# Designing a nanobody against ribosome hibernation promoting factor

The target is ribosome hibernation promoting factor from Bacteroidota, possibly a single domain of it.

Target sequence: MNYTENYEGIKLDVQAVDIEISDAIQESIRKKIAKLKRHAKKIDSIDVYFKEEANQATNTKSVRMRVGVPGNDVFAQDEGDNWYQLLDNVEDKLVRQLQKK

The site spans several strands and adjoining loops. It mixes the target's aromatic Tyr49 and Phe75 with basic Arg64 and Arg66 and acidic Asp44, Asp47 and Asp73.

Starting nanobody: EVQLVESGGGLVQPGGSLRLSCAASGRISEIGAMGWYRQAPGKGRELVAGILLFFEITGYADSVKGRFTISRDNAKNTLYLQMNSLRPEDTAVYYCAFGERARTFRDLSEMDYWGQGTLVTVSS

Backbone model:
């Protein structure tokens, strides 16, 4: 499942190969964007990539995220077994990077 | 400063295979994009295959899907293009490129560094 939308002036690109993105996960992404916006003067774009490895018993999920800002973009990723926890962890890493700017 | 050196081009019969290598010197970040591009005589430079480095997402021109495979050896700082089932239409100079902050490999203007190219000729 892949989609692009304009969310509150930000180009959001979400890619999830062979994964369905539930409404709850989509809402979690929107809440993450709202929080990220508070830590940056301007965000141009956000890319979110979901991946799942079918041949592993644990740590089958990964989330990778890019936040496009004037100057250098910020990037974060995490691996685990829970999409919501991964999104939380990636957001926390991105917020810390944005605060240092 | 990044330098890119392509190798592996040559003359091959239709249906044959070649493997192109792009050795990178200098710092290749874990962000941005790399790709293989080609230019046939009298034509513009076009995408063949690319990879988004941070996301590890690959993409191909429609004309090469299923025949060509892009891959990367991070330990050797080398990008590869495996070309199978070659056709006369694949005849071109093949270029490796790297965009340090490229968000896509499909926009050639985002590529900062280019190799000098390697010639591939597919002729019966």
């Amino acid at each position: 499942m892949n989609y692009t939308e304009n969310y509150e002036g930000i180009k959001l690109d979400v890619q999830a190969v062979d994964i369905e993105i539930s409404d709850a996960i989509q809402e979690s992404i929107r809440k993450k964007i709202a929080k990220l916006k508070r830590h940056a003067k301007k965000i141009d774009s956000i890319d979110v990539y979901f991946k799942e490895e079918a041949n592993q018993a644990t740590n089958t999920k990964s989330v990778r995220m890019r936040v496009g800002v004037p100057g250098n973009d910020v990037f974060a990723q995490d691996e685990g077994d829970n999409w919501y926890q991964l999104l939380d962890n990636v957001e926390d890493k991105l917020v810390r990077q944005l605060q240092k700017k | 400063e990044v330098q890119l050196v392509e190798s592996g081009g040559g003359l091959v019969q239709p249906g044959g295979s070649l493997r192109l290598s792009c050795a990178a010197s200098g710092r290749i970040s874990e962000i941005g994009a790399m790709g293989w591009y080609r230019q046939a005589p009298g034509k513009g430079r076009e995408l063949v295959a690319g990879i988004l480095l941070f996301f590890e997402i690959t993409g191909y021109a429609d004309s090469v899907k299923g025949r060509f495979t892009i891959s990367r050896d991070n330990a050797k700082n080398t990008l590869y293009l495996q070309m199978n089932s070659l056709r006369p239409e694949d005849t071109a100079v093949y270029y490796c490129a790297f965009g340090e902050r490229a968000r896509t490999f499909r926009d050639l203007s985002e590529m900062d560094y280019w190799g000098q190219g390697t010639l591939v000729t597919v002729s019966s």

Numbering is sequential along each chain and follows no antibody scheme. Nothing here has been measured: structures and outcomes alike are computed predictions. Every change is made to the binder's best version so far, the working design, and is carried forward only where stated.

## Round 1: phenylalanine in place of Arg101

Is this variant predicted to be a stronger or weaker binder than the working design?

Result: Weaker. Arg101, in CDR3, hydrogen-bonds to the target's Asn72. A phenylalanine side chain cannot, which may be why the variant has no reliable pose.

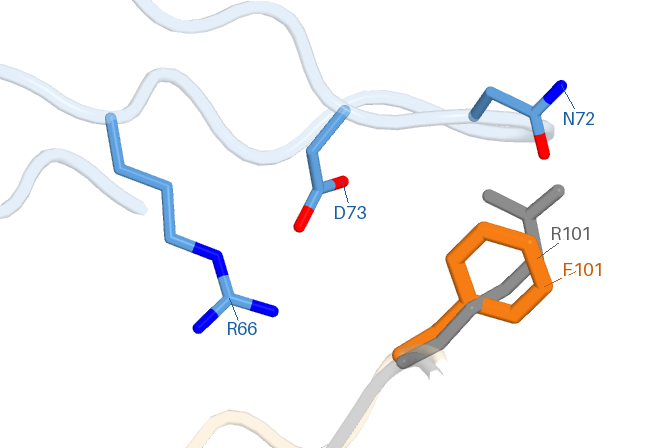
Phenylalanine (orange) in place of Arg101 (gray), with target Arg66, Asn72 and Asp73 (blue). Dashes in these pictures mark polar contacts in a single prediction; the text counts only contacts that most of the models share.

## Round 2: serine in place of Ala33, arginine in place of Asp107

Would this pair make predicted binding better or worse?

Result: Worse. Neither Ala33 in CDR1 nor Asp107 in CDR3 touches the target steadily, and the variant's placement is uncertain, so contacts offer no explanation.

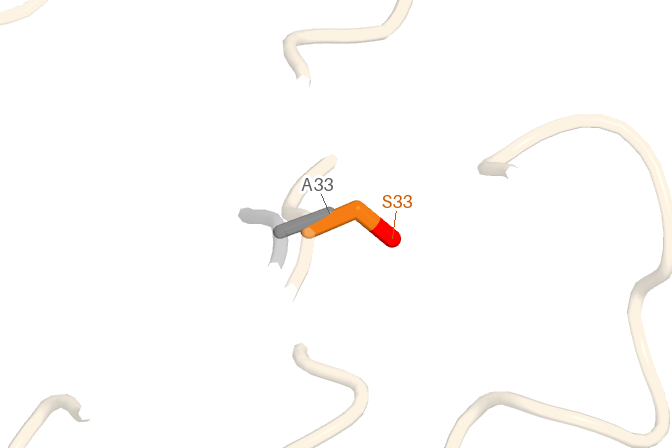
Serine in place of Ala33, with no target residue close enough to draw.

## Round 3: tryptophan in place of Ile57

Does the Trp57 variant outperform the working design in predicted binding?

Result: No, it underperforms. Ile57, in CDR2, only grazes the target's Gln15 and Tyr49. Tryptophan may be too bulky here, though no dependable pose confirms this.

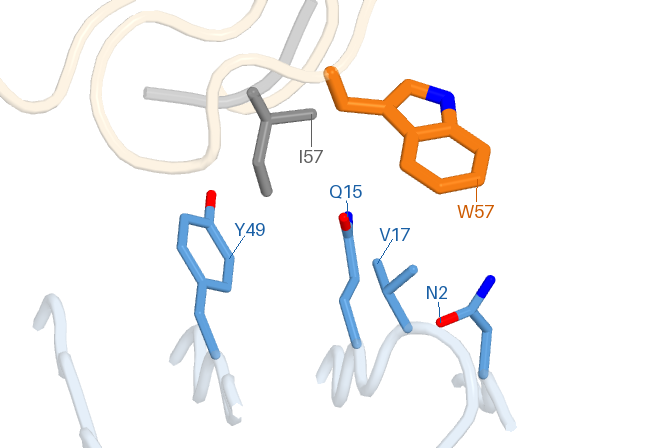
Tryptophan in place of Ile57, with target Gln15, Val17 and Tyr49.

## Round 4: tryptophan in place of Phe55, isoleucine in place of Ala102

What would you expect from these changes together?

Result: Expect weaker binding. Phe55, in CDR2, nestles among the target's Asp47, Tyr49, Arg64, Met65 and Arg66, while Ala102, in CDR3, makes no lasting contact. A larger ring might not fit, but the pose is unresolved and either change could be responsible.

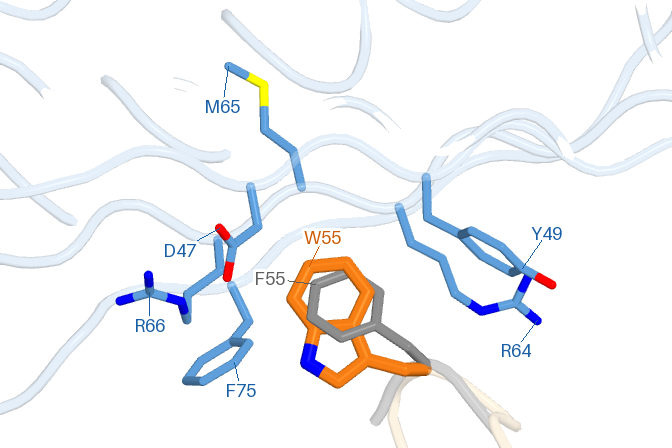
Tryptophan in place of Phe55, with target Tyr49, Arg64, Arg66 and Phe75.

## Round 5: valine in place of Ile57

With valine here, how does the binder compare with the working design?

Result: It is predicted to bind worse. Isoleucine scarcely reaches the target's Gln15 and Tyr49, so valine, a carbon smaller, may fall short. Its own contacts are uncertain.

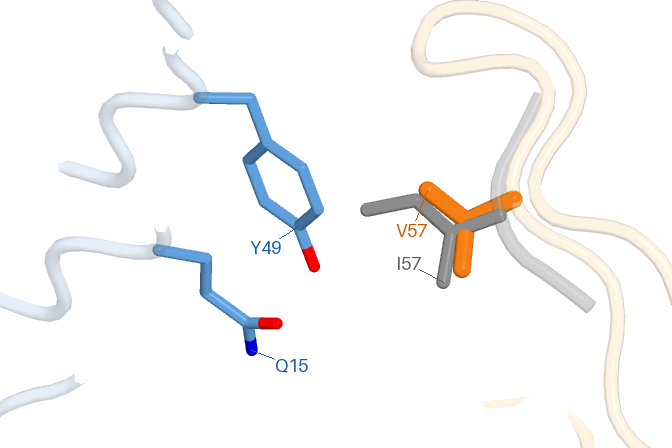
Valine in place of Ile57, with target Gln15 and Tyr49.

## Round 6: alanine in place of Phe55

Is the Ala55 variant modelled as a stronger or weaker binder?

Result: Weaker. Alanine removes the ring lying against the target's Tyr49, Arg64 and Arg66. No convincing pose emerges, suggesting that this packing anchors the binder.

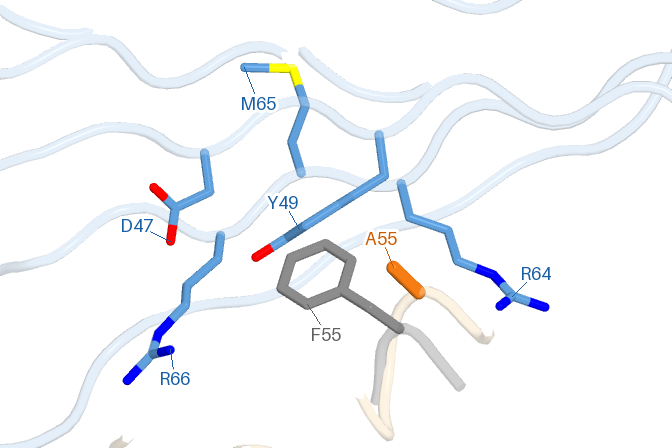
Alanine in place of Phe55, with target Tyr49, Arg64 and Arg66.

## Round 7: tyrosine in place of Leu52

Would the Tyr52 variant be expected to bind better or worse?

Result: Worse. Leu52, in CDR2, has no consistent target contact, and the variant cannot be placed reliably, leaving the loss unexplained.

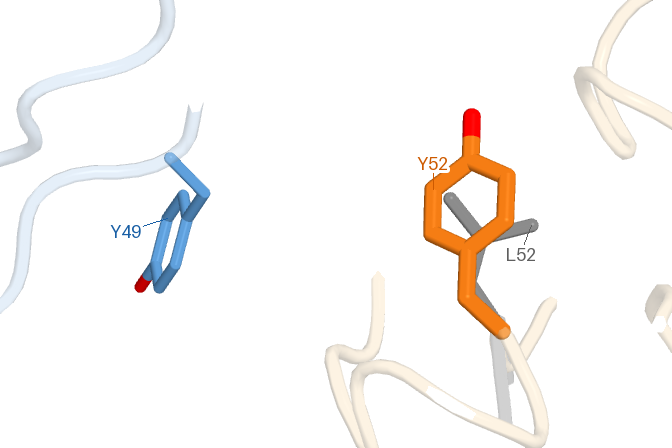
Tyrosine in place of Leu52, with target Tyr49.

## Round 8: valine in place of Arg103

Does the Val103 variant beat the working design in computed binding?

Result: No, it falls behind. Arg103, in CDR3, forms a salt bridge with the target's Asp73 and rests against its like-charged Arg66. The new pose is uncertain, but losing the bridge plausibly outweighs any relief from repulsion.

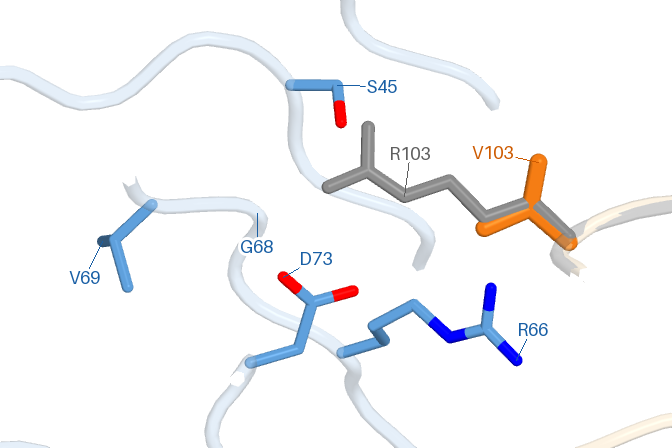
Valine in place of Arg103, overlaid on the earlier pose, with target Arg66 and Asp73.

## Round 9: alanine in place of Phe54

What would you expect from alanine here?

Result: Expect weaker binding. Phe54, in CDR2, covers the target's Arg64, Phe75, Ala76 and Gln77. A methyl group probably cannot span that patch, and the variant finds no clear placement.

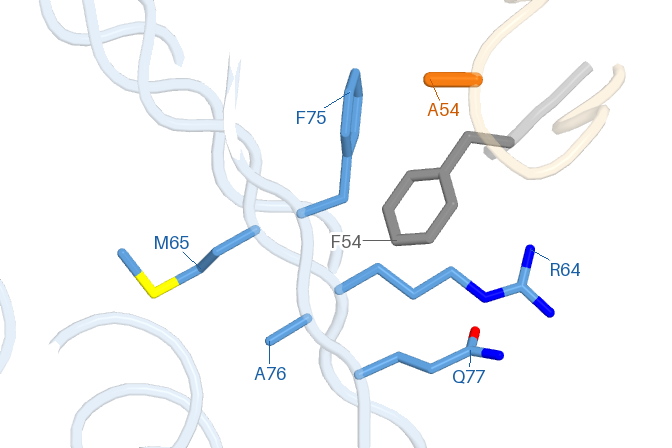
Alanine in place of Phe54, with target Arg64, Phe75 and Gln77.

## Round 10: serine in place of Arg103

Following this change, how does the binder compare?

Result: Its predicted binding is worse. Serine is polar but short and uncharged, so it cannot keep the salt bridge to the target's Asp73. That may explain its poorly defined pose.

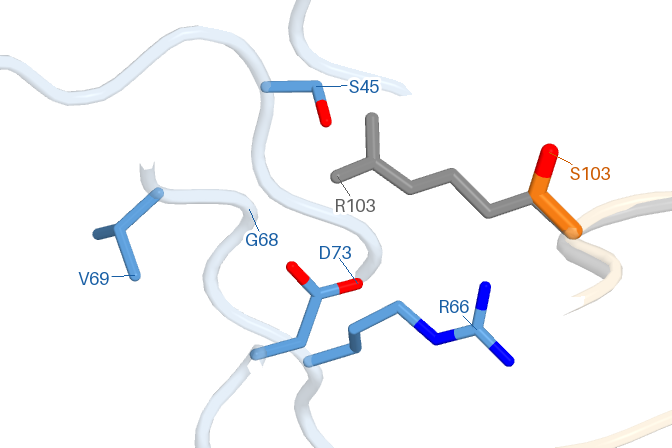
Serine in place of Arg103, overlaid on the earlier pose, with target Arg66 and Asp73.

## Round 11: methionine in place of Ile31, glutamine in place of Arg103

Is this double variant predicted to be stronger or weaker?

Result: Weaker. Ile31, in CDR1, leans on the target's Phe75. Methionine may disturb that fit, and glutamine lacks the charge to pair with the target's Asp73. The pose is unreliable and the effects cannot be separated.

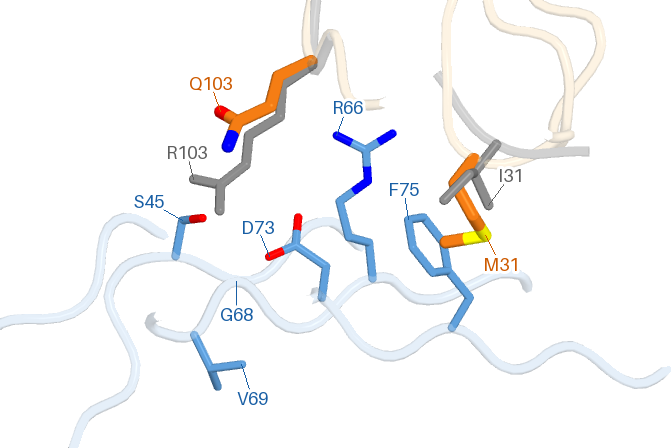
Methionine and glutamine in place of Ile31 and Arg103, overlaid on the earlier pose, with target Asp73 and Phe75.

## Round 12: isoleucine in place of Phe54

Would isoleucine make modelled binding better or worse?

Result: Worse. Isoleucine is hydrophobic too, yet gives no trustworthy pose. The surface around the target's Arg64 and Phe75 seems to prefer a flat ring to a branched chain.

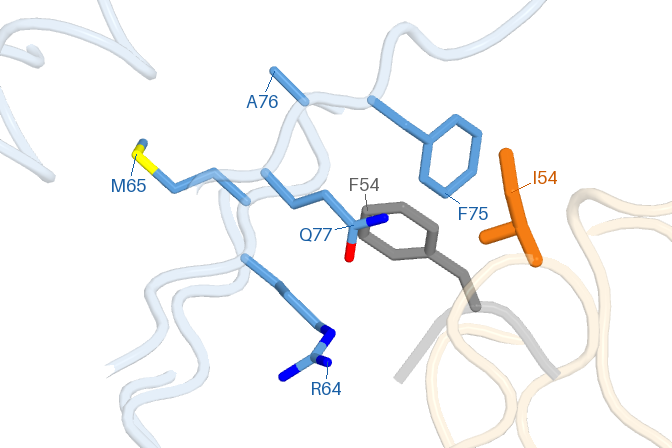
Isoleucine in place of Phe54, with target Arg64, Phe75 and Gln77.

## Round 13: proline in place of Phe55

Does the Pro55 variant outperform the working design in predicted binding?

Result: No, it underperforms. Proline gives up the aromatic packing around the target's Tyr49 and Arg66 and may also distort CDR2. Where the variant sits is unclear.

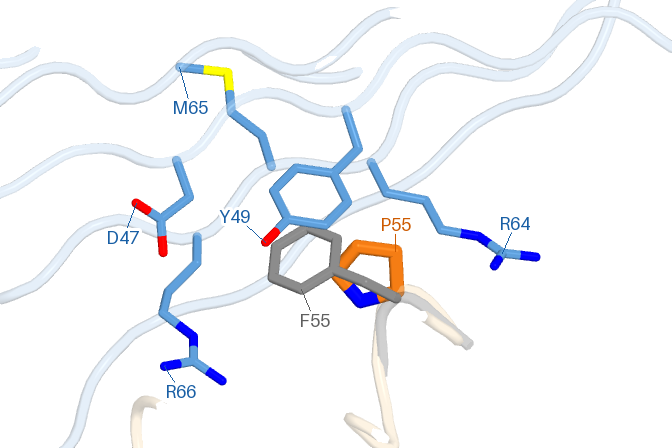
Proline in place of Phe55, overlaid on the earlier pose, with target Tyr49, Arg64 and Arg66.

## Round 14: leucine in place of Ile57

What would you expect from leucine here?

Result: Expect stronger binding. Where isoleucine brushes the target's Gln15 and Tyr49, leucine settles against Tyr49. It is the same size but branches farther from the backbone, which probably brings more surface to that ring. Leu57 joins the working design.

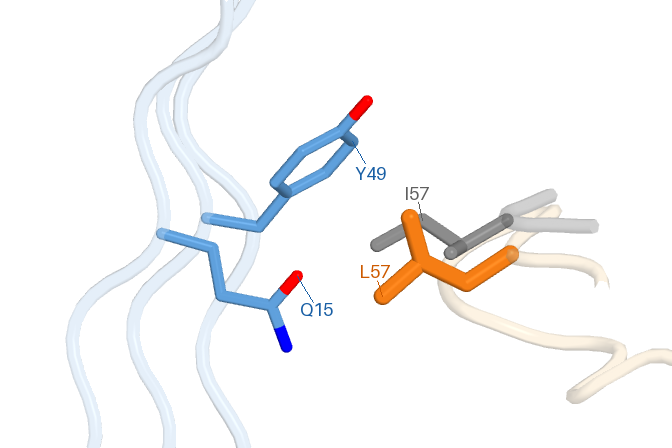
Leucine in place of Ile57, with target Gln15 and Tyr49.

## Round 15: threonine in place of Ile31

With threonine here, how does the binder compare with the working design?

Result: It is predicted to bind better. Both residues touch the target's Phe75, so contacts do not explain the gain, though a smaller, more polar side chain may suit this charged site. Thr31 is kept.

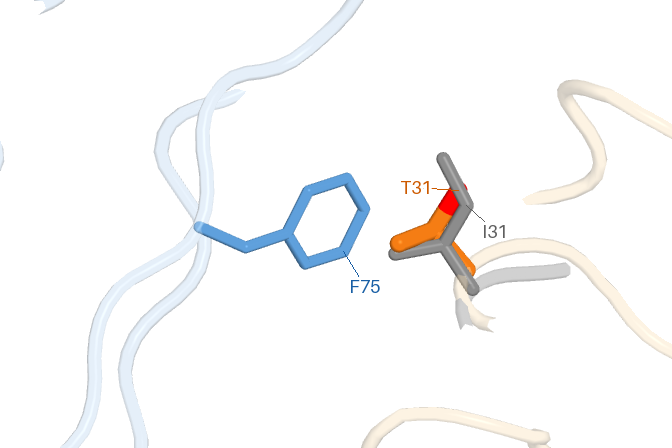
Threonine in place of Ile31, with target Phe75.

## Round 16: glutamate in place of Leu108

Is the Glu108 variant a stronger or weaker binder in the prediction?

Result: Neither, about on par. This CDR3 position has no steady target contact before or after, which may be why the added charge matters little. Leu108 stays.

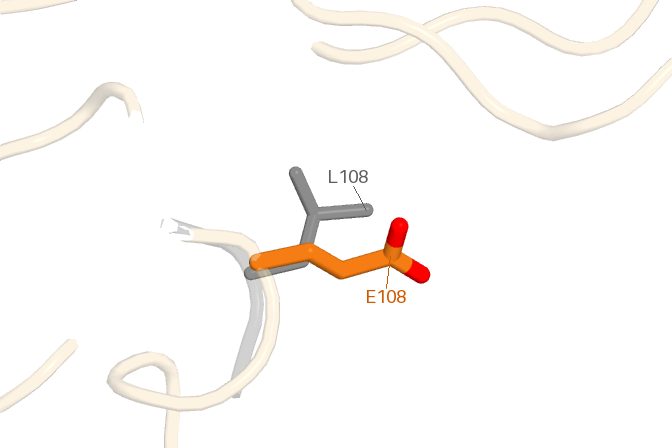
Glutamate in place of Leu108, with no target residue close enough to draw.

## Round 17: tyrosine in place of Leu57, serine in place of Asp107

Would this pair make predicted binding better or worse?

Result: Better. Like leucine, Tyr57 lies against the target's Tyr49, perhaps benefiting from contact between aromatic rings. Position 107 loses a negative charge but still makes no lasting contact. Neither change can be credited alone, and both are kept.

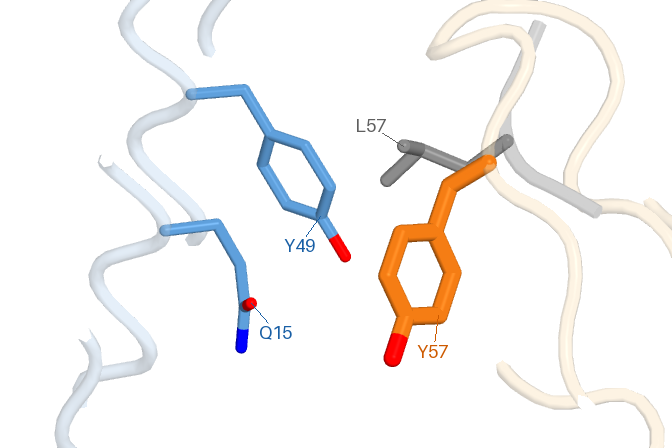
Tyrosine in place of Leu57, with target Gln15 and Tyr49.

## Round 18: leucine in place of Phe55, serine in place of Arg101

Does this variant outperform the working design in computed binding?

Result: No, it underperforms by a wide margin. Leu55 still meets the target's Asp47, Arg64 and Met65 but loses Tyr49 and Arg66. Position 101 trades its hydrogen bond to the target's Asn72 for a backbone hydrogen bond with Arg66.

Elsewhere in the binder, Arg103 loses its backbone hydrogen bond to that same arginine and Thr31 gains one, while Glu56 and Tyr57 gain packing against the target's Arg64 and Gln15, respectively. The new contacts apparently fail to compensate, though either change could drive the loss.

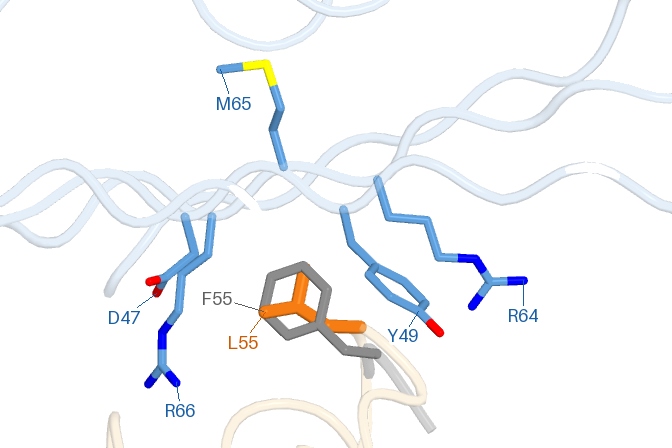
Leucine in place of Phe55, with target Tyr49, Arg64 and Arg66.

## Round 19: asparagine in place of Phe54

What would you expect from asparagine here?

Result: Expect much weaker binding. In the working design, Phe54 makes a backbone hydrogen bond with the target's Arg64 and lies across Arg64, Phe75, Ala76 and Gln77. Small, polar asparagine probably cannot replace that packing, and no reliable pose is found.

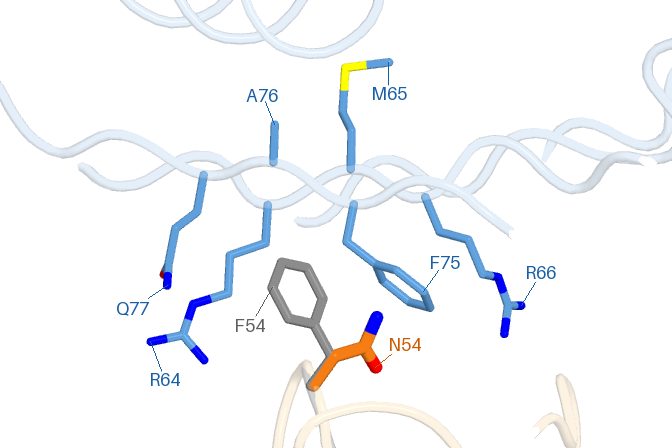
Asparagine in place of Phe54, overlaid on the earlier pose, with target Arg64, Phe75 and Gln77.

## The best design

The best design comes from round 17 and carries Thr31, Tyr57 and Ser107. It is predicted to bind far better than the starting nanobody, with moderate confidence in the modelled interface.

Final sequence: EVQLVESGGGLVQPGGSLRLSCAASGRISETGAMGWYRQAPGKGRELVAGILLFFEYTGYADSVKGRFTISRDNAKNTLYLQMNSLRPEDTAVYYCAFGERARTFRSLSEMDYWGQGTLVTVSS

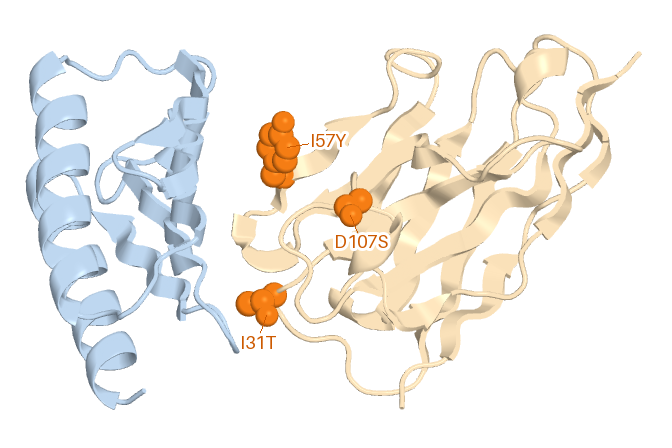
The final complex, with the target pale blue, the binder pale orange and side chains that differ from the start as orange spheres.

## What this target wants

The predictions favor a CDR2 built around two phenylalanines, with Phe54 over the target's Arg64 and Phe75, and Phe55 against its Tyr49, Arg64 and Arg66. Position 57 does best when it rests against the target's Tyr49, as leucine or as tyrosine, the latter tried only alongside Ser107. In CDR1, threonine is preferred to isoleucine at position 31.

Polar contacts surround this core. The predictions favor arginine at 103, which in the final model forms salt bridges with the target's Asp44 and Asp73 and hydrogen bonds with its Arg66 and Val69. Arg101 hydrogen-bonds to the target's Asn72, and Glu56, never varied, pairs with the target's Arg64.

The predictions argue against giving up either phenylalanine, neutralizing Arg101 or Arg103, or placing tyrosine at 52. They also disfavor valine and tryptophan at 57, where shape appears to matter as much as size.